A glutamate with leucine and phenylalanine side chains for neighbours stood out in the binding site of this target, a DUF302 domain-containing protein from Thermococcaceae.

The target sequence was: MHKYVKQVSLDFEEAERKFKDAIEKVGLKVVGEVMPSKKVKMKLNIDVPPYKILFICHPKYVYELMKMNKDIGALVPCHAFIYSDGEKACCIGVELPTKTLSFAGEEVVEYIKTAEEQLKQAVDMVAS

The starting design, an 88-residue helical minibinder, was: SDPLLRRARRLLREARGLRVSDPADRRALRRSRRRLEREIEAYDRALREYAAGEADEEDRLEAQLYFSGAYKEFASLTYEVKKREAAQ

Modelled complex:
């Protein structure tokens, strides 16, 4: 719904590596990650396909958005995700901040349009 | 008393006064409200468990992630509904 998602013919490790590289090439930074699939295996002993979530940041946008509204600061890092969809098939995607942060007003949305374009470009670089 | 948890609870309180004419919007808001309420409880619990040494940093970050998604969903939905109501 508020996401930009593409399927790629890569295994999970390759997709992760290429996606992280693409994120950096477009001028964004991976500042954290969690792997829910690993936690499900460890805590419930249920095998699920690999699933990882990346926290993506752009220092300029974090700084400017915090100046506009400190309350949205903790919500600013965008979420990207990678999940296996078969042996050599993965989905990669990003949330669309112009949609997910629309409640913060037009000024905020205008500021993050470029970041959203960079996020889509990172996905397209891997999916092309 | 996490600041973002306080804001989420305030958002839920303020949304109770929102005029909602469209039944589809009422259903969507009800679902999103329930999700946000659940994630508020889960994140609040994760913060307490982390502080007590009963959960690790990844546990806290995952709960924060799910909470953040629920917050954004509810906030953006209430914003869009408010706009539609004002256009009538």
């Amino acid at each position: 719904m508020h996401k930009y998602v593409k399927q790629v013919s890569l295994d999970f490790e390759e997709a992760e590596r290429k996606f992280k590289d693409a994120i950096e090439k477009v001028g964004l930074k991976v500042v954290g990650e969690v792997m829910p699939s690993k936690k499900v295996k460890m805590k419930l002993n249920i095998d699920v396909p690999p699933y990882k979530i990346l926290f993506i940041c752009h220092p300029k946008y974090v700084y400017e958005l915090m100046k506009m509204n400190k309350d949205i600061g903790a919500l600013v890092p965008c979420h990207a995700f990678i999940y296996s969809d078969g042996e050599k098939a993965c989905c990669i995607g990003v949330e669309l901040p112009t949609k997910t942060l629309s409640f913060a007003g037009e000024e905020v949305v205008e500021y993050i349009k470029t970041a959203e374009e960079q996020l889509k470009q990172a996905v397209d670089m891997v999916a092309s | 008393s996490d600041p973002l948890l306080r804001r989420a609870r305030r958002l839920l309180r303020e949304a109770r006064g929102l005029r909602v004419s469209d039944p589809a919007d009422r259903r969507a808001l009800r679902r999103s409200r329930r999700r946000l309420e659940r994630e508020i409880e889960a994140y609040d619990r994760a913060l307490r468990e982390y502080a007590a040494g009963e959960a690790d940093e990844e546990d806290r970050l995952e709960a924060q992630l799910y909470f953040s998604g629920a917050y954004k969903e509810f906030a953006s939905l209430t914003y869009e509904v408010k706009k539609r109501e004002a256009a009538q």

All structures and outcomes were computed, not measured, with effects on binding read from the modelled interfaces.

That glutamate, target Glu95, formed a salt bridge with binder Lys72. Nearby, binder Tyr71, Ala75 and Tyr79 gathered around target Phe103. Earlier in the same helix, binder Leu65 lay on the target's strands, and binder Glu58, Asp59 and Glu62 faced target Lys39. All these binder residues belonged to helix 3, as did every substituted position unless noted. Each mutant was made from, and compared with, the best design so far, called the template.

The first mutant combined Leu61Ile with Lys72Phe and ranked far worse. Binder Leu61 had only grazed target Val34 and Phe55. Lys72, besides its salt bridge, had hydrogen-bonded to the backbone of target Leu75 and rested against Leu75, Thr100 and Leu101. The mutant could not be placed reliably on the target. A wholly nonpolar ring may have suited that partly polar spot poorly, although the two substitutions were not separated.

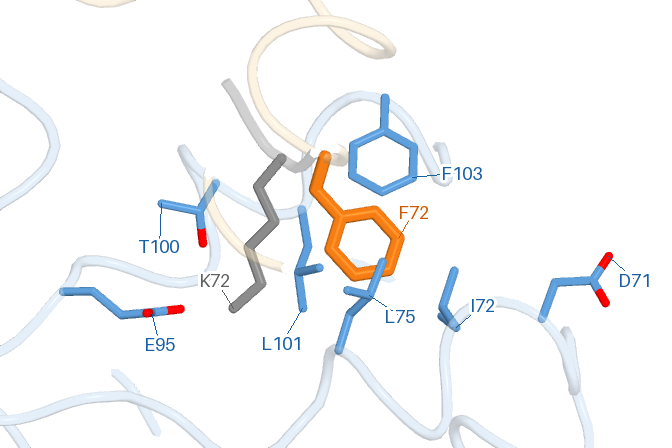
Lys72Phe is laid onto the template's pose near target Leu75, Glu95 and Thr100, with the old side chain gray, the new one orange and target residues blue. These views use one predicted model apiece and draw its polar contacts as dashes; a bond that most other predictions lack is treated as absent in the text.

Glu62Met with Ala75Arg ranked about level with the template. Methionine gave up the salt bridge to target Lys39 but stayed against Val34 and Lys39 and reached Pro36. Arginine touched target Phe103, as alanine had. Binder Ser76 gained a hydrogen bond to the backbone of target Thr100, while binder Tyr71 left Phe103, so gains and losses may have cancelled.

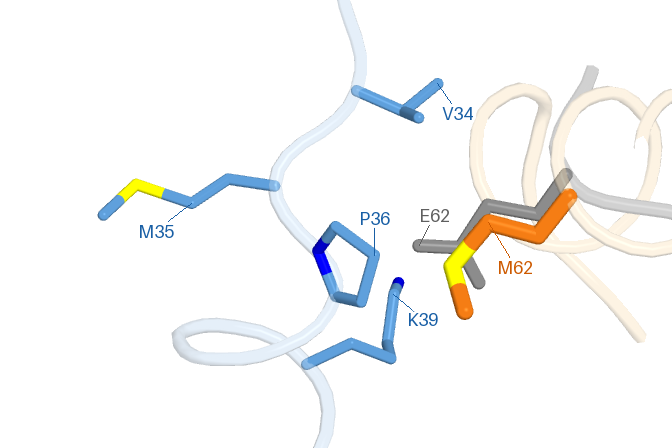
Glu62Met is shown with target Val34, Pro36 and Lys39.

Glu62Ile alone was predicted to improve binding and became the template. Isoleucine also traded the salt bridge for contact with target Pro36 while keeping Val34 and Lys39, and binder Leu61 now settled against Val34. Valine, proline and the hydrocarbon stem of a lysine make a greasy surface, which probably suited a compact hydrophobic side chain better than a carboxylate.

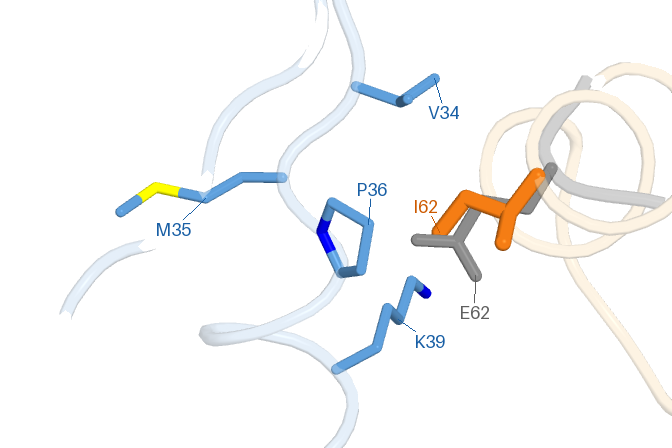
Glu62Ile is shown beside target Val34, Pro36 and Lys39.

Ile62Glu together with Tyr66Phe ranked far lower, and no dependable bound arrangement emerged. The reversion removed the isoleucine from target Val34, Pro36 and Lys39, while binder Tyr66, which had only brushed Pro36, lost its hydroxyl. Undoing the previous gain plausibly contributed, but the old contacts did not explain so large a fall.

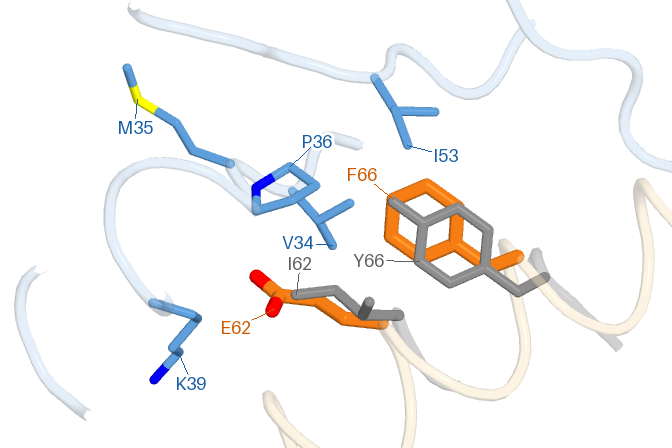
Ile62Glu and Tyr66Phe appear with target Val34, Pro36, Lys39 and Ile53.

With Lys72Met, the design was predicted to bind far worse, and its position on the target became uncertain. Methionine approximates the length and flexibility of lysine, but it can neither pair with target Glu95 nor donate a side-chain hydrogen bond to the Leu75 backbone. This single substitution suggested that nonpolar packing alone was not enough here.

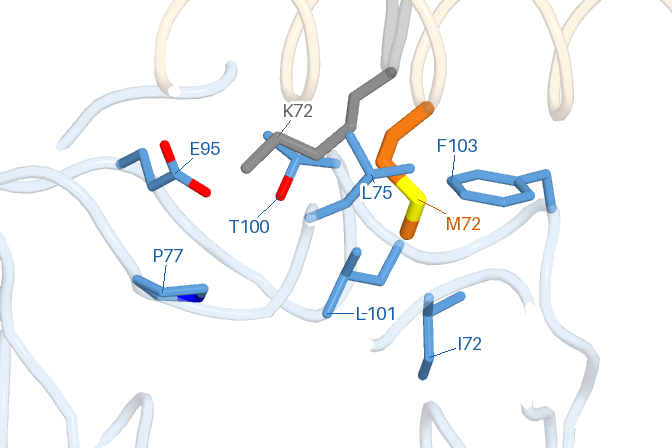
Lys72Met is overlaid on the template's pose among target Leu75, Glu95, Thr100 and Leu101.

Asp59Tyr ranked worse. The aspartate had formed salt bridges with target Lys39 and Lys43, whereas tyrosine merely leaned on Lys43, and binder Leu61 slipped off target Val34. Neighbouring lysines make a positive patch, where a neutral ring was apparently a poor exchange for a negative charge.

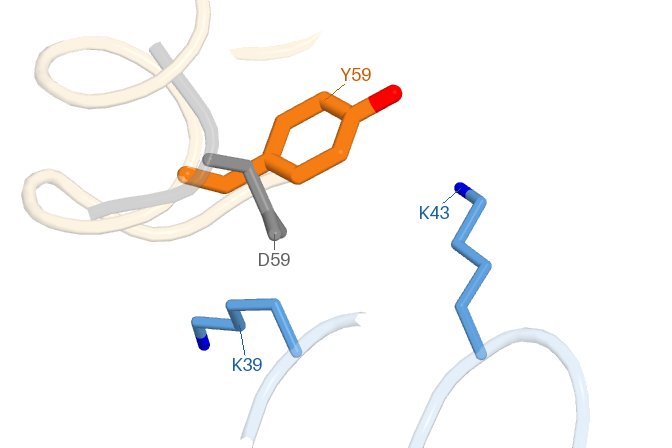
Asp59Tyr is drawn with target Lys39 and Lys43.

The pair Leu65Tyr and Ser68Thr ranked higher, and both were carried forward. Tyrosine kept the leucine's contacts with target Ile53 and His79 but not with Phe55. Serine had scarcely reached target Leu75 and His79, whereas threonine sat against Leu75. Its extra methyl group may have filled a small gap, though neither substitution could be credited alone.

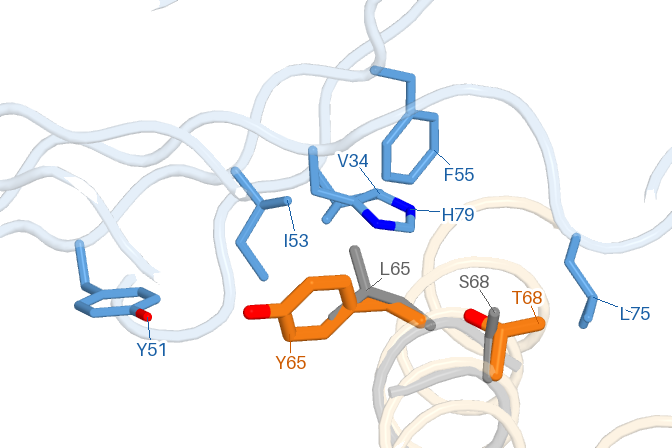
Leu65Tyr and Ser68Thr are shown with target Ile53, Phe55, Leu75 and His79.

Glu58Trp was predicted to impair binding severely. Near the start of helix 3, the glutamate had lain against target Val34 and Lys39 and hydrogen-bonded to the backbone of Met35. The tryptophan mutant yielded no trustworthy pose. A bulky indole may have fitted badly where a slender, acidic side chain had approached both backbone and lysine.

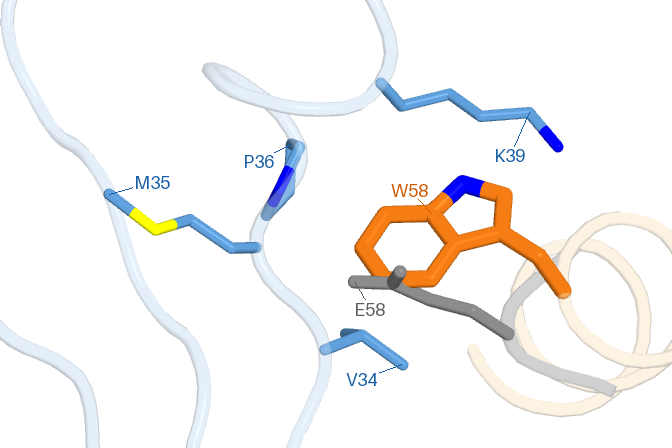
Glu58Trp appears beside target Val34, Met35 and Lys39.

At the same position, Glu58Tyr ranked far worse. Tyrosine preserved the backbone hydrogen bond and touched target Val34, Met35 and Lys39, yet binder Asp59 lost its packing against Lys39 and binder Ile62 lost target Pro36. The ring may have disturbed its neighbours, and removing a negative charge near lysine may have added to the cost. Local contacts can thus look sound in a poorly ranked design.

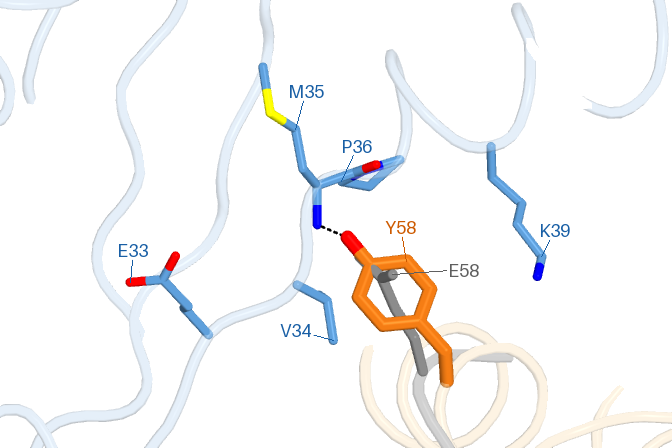
Glu58Tyr is drawn with target Val34, Met35, Pro36 and Lys39.

A mutant carrying Glu58Ser and Lys83Ile ranked lower. Serine hardly reached target Val34 and Lys39 and made no hydrogen bond to Met35. At the other end of the helix, isoleucine lost the lysine's faint contact with target Glu106. Either change could have mattered, but the result agreed with a preference for glutamate's reach and charge at binder position 58.

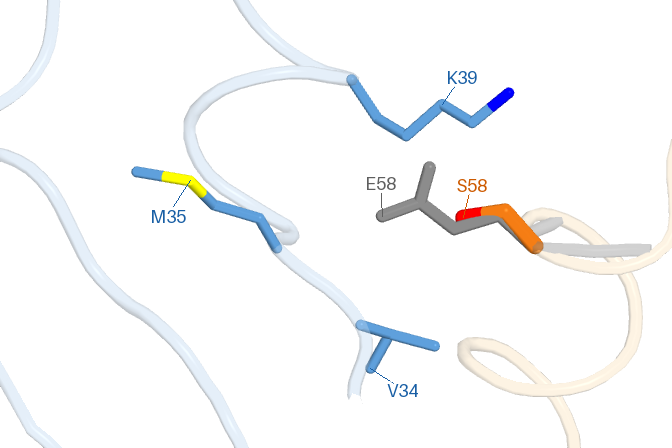
Glu58Ser is shown near target Val34, Met35 and Lys39.

Ile62Tyr plus Tyr71Met was predicted to bind worse. Tyr62 retained target Val34 and Pro36 but lost Lys39, against which binder Asp59 also stopped packing. Met71 kept target Leu75 but lacked the old ring's contact with Phe103. A new salt bridge from binder Arg10 to target Asp71 did not make up the difference. A ring may have been too bulky at 62, missed at 71, or both.

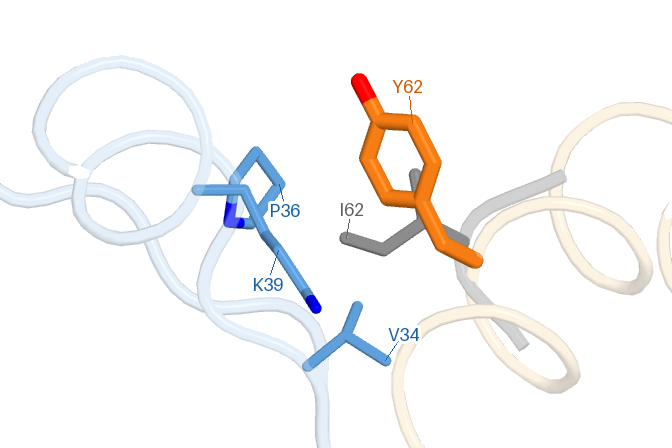
Ile62Tyr appears with target Val34, Pro36 and Lys39.

Arg7Leu, in helix 1, and Tyr65Ala together ranked better and entered the template. Leucine gave up the arginine's salt bridge and only skimmed target Asp71. Alanine touched target Phe55 instead of Ile53 and His79, and binder Tyr66 now packed against target Pro36 and Ile53. Meanwhile, binder Leu4 and Leu61 lost target Leu75 and Phe55, respectively. The small alanine may have let the neighbouring ring settle onto hydrophobic surface, although its effect was not isolated from that of Arg7Leu.

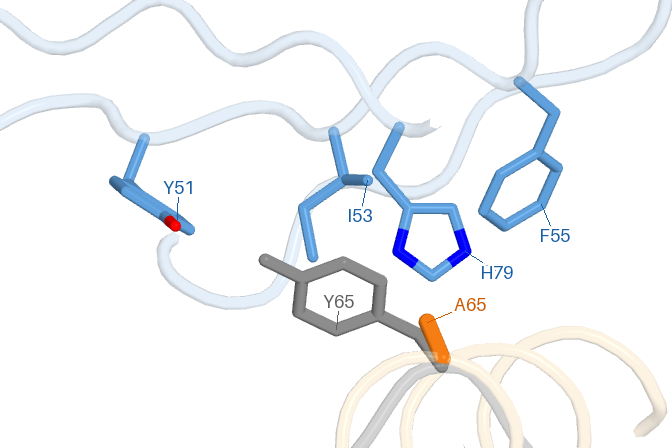
Tyr65Ala is shown with target Tyr51, Ile53, Phe55 and His79.

Tyr66Phe on its own left the ranking essentially unchanged, and the template kept tyrosine. Phenylalanine covered the same target residues, Pro36 and Ile53, suggesting that the ring mattered more than the hydroxyl. The earlier steep fall involving this substitution had come alongside Ile62Glu and in a different template.

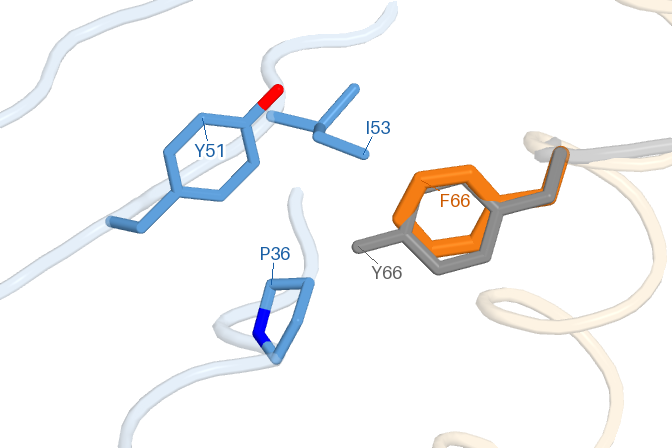
Tyr66Phe is drawn beside target Pro36, Tyr51 and Ile53.

Combining Tyr71Trp with Ala75Val was predicted to impair binding. Tryptophan held target Leu75 but exchanged Phe103 for Ala74, while valine stayed on Phe103. Binder Lys72 moved its hydrogen bond from the backbone of target Leu75 to that of Pro77, and its packing from Leu101 to Glu95. Binder Glu73 reached target His2, but binder Tyr66 lost target Ile53. The added bulk seemed to have shifted the helix into a less favorable fit.

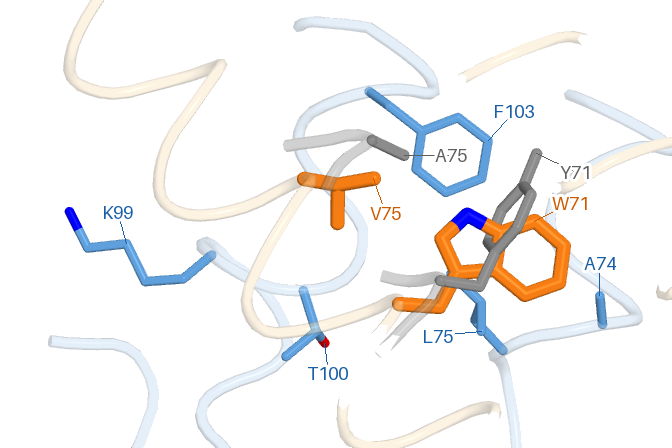
Tyr71Trp and Ala75Val appear with target Ala74, Leu75 and Phe103.

Gly69Gln with Lys72Trp ranked about the same and was not carried forward. Tryptophan lost the salt bridge and target Leu101, but kept the hydrogen bond to the Leu75 backbone and lay against Leu75, His79, Glu95 and Thr100. Where glycine had barely met target His79, glutamine packed against it and formed a hydrogen bond, and binder Thr68 reached it too. Unlike phenylalanine and methionine, tryptophan has a side-chain NH donor. That donor, compensation from Gln69, or both could explain why losing the lysine was tolerated.

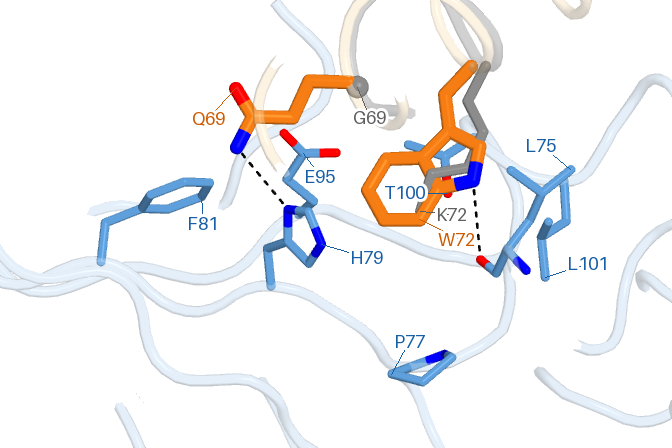
Lys72Trp and Gly69Gln are shown among target Leu75, His79, Glu95 and Thr100.

Ser76Trp ranked lower. Serine had lain at the fringe of target His2, Lys99, Thr100, Ser102 and Phe103. Tryptophan rested on Lys99, while binder Lys72 gained a hydrogen bond to the backbone of target Pro77 and lost contact with Leu101. The large ring may have nudged this lysine, one helical turn away, out of its preferred seat.

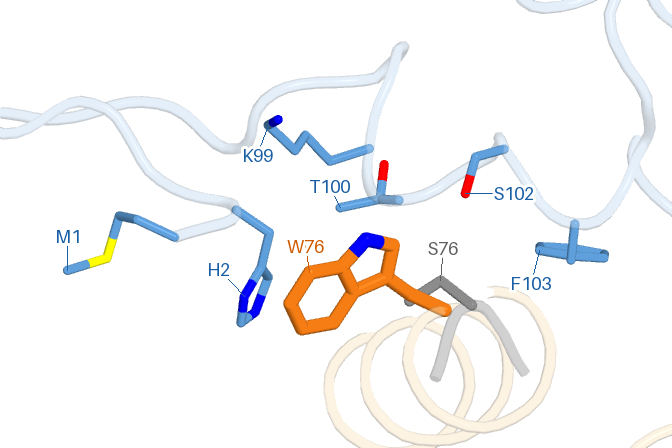
Ser76Trp is drawn with target His2, Lys99, Thr100 and Phe103.

The best design overall carried Arg7Leu, Glu62Ile, Leu65Ala and Ser68Thr relative to the start. It ranked far better than the starting design, and its interface was predicted with confidence.

Its sequence was: SDPLLRLARRLLREARGLRVSDPADRRALRRSRRRLEREIEAYDRALREYAAGEADEEDRLIAQAYFTGAYKEFASLTYEVKKREAAQ

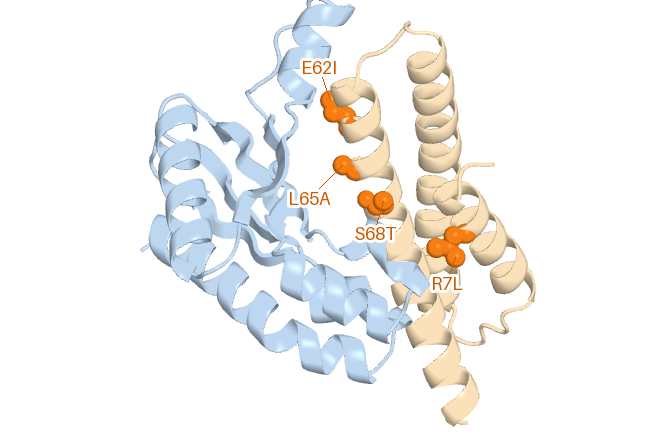
The whole final complex is shown with the target pale blue, the binder pale orange and the side chains that differ from the start as orange spheres.

Against this target, the predictions favored a helix with an acidic beginning and a closely fitted hydrophobic middle. Binder Glu58 reached the backbone of target Met35 and binder Asp59 paired with target Lys39 and Lys43, with Asp56 in the binder's preceding loop also bridging to Lys39. Binder position 62 did best with a compact hydrophobe, isoleucine, against target Val34 and Pro36. The favored middle combined a small residue at 65, an aromatic ring at 66 and threonine at 68, although the changes at 65 and 68 were only assessed in double mutants.

Farther along, the predictions favored a hydrogen-bond donor at binder position 72, facing target Leu75 and Glu95: lysine, or tryptophan when accompanied by Gln69. Binder Tyr71, Ala75 and Tyr79 covered target Phe103, and binder Lys83 paired with target Glu106. The modelled results argued against removing the acids at 58 and 59, placing a purely nonpolar side chain at 72, or crowding the interface with larger rings at 58 and 76, and possibly at 62 and 71.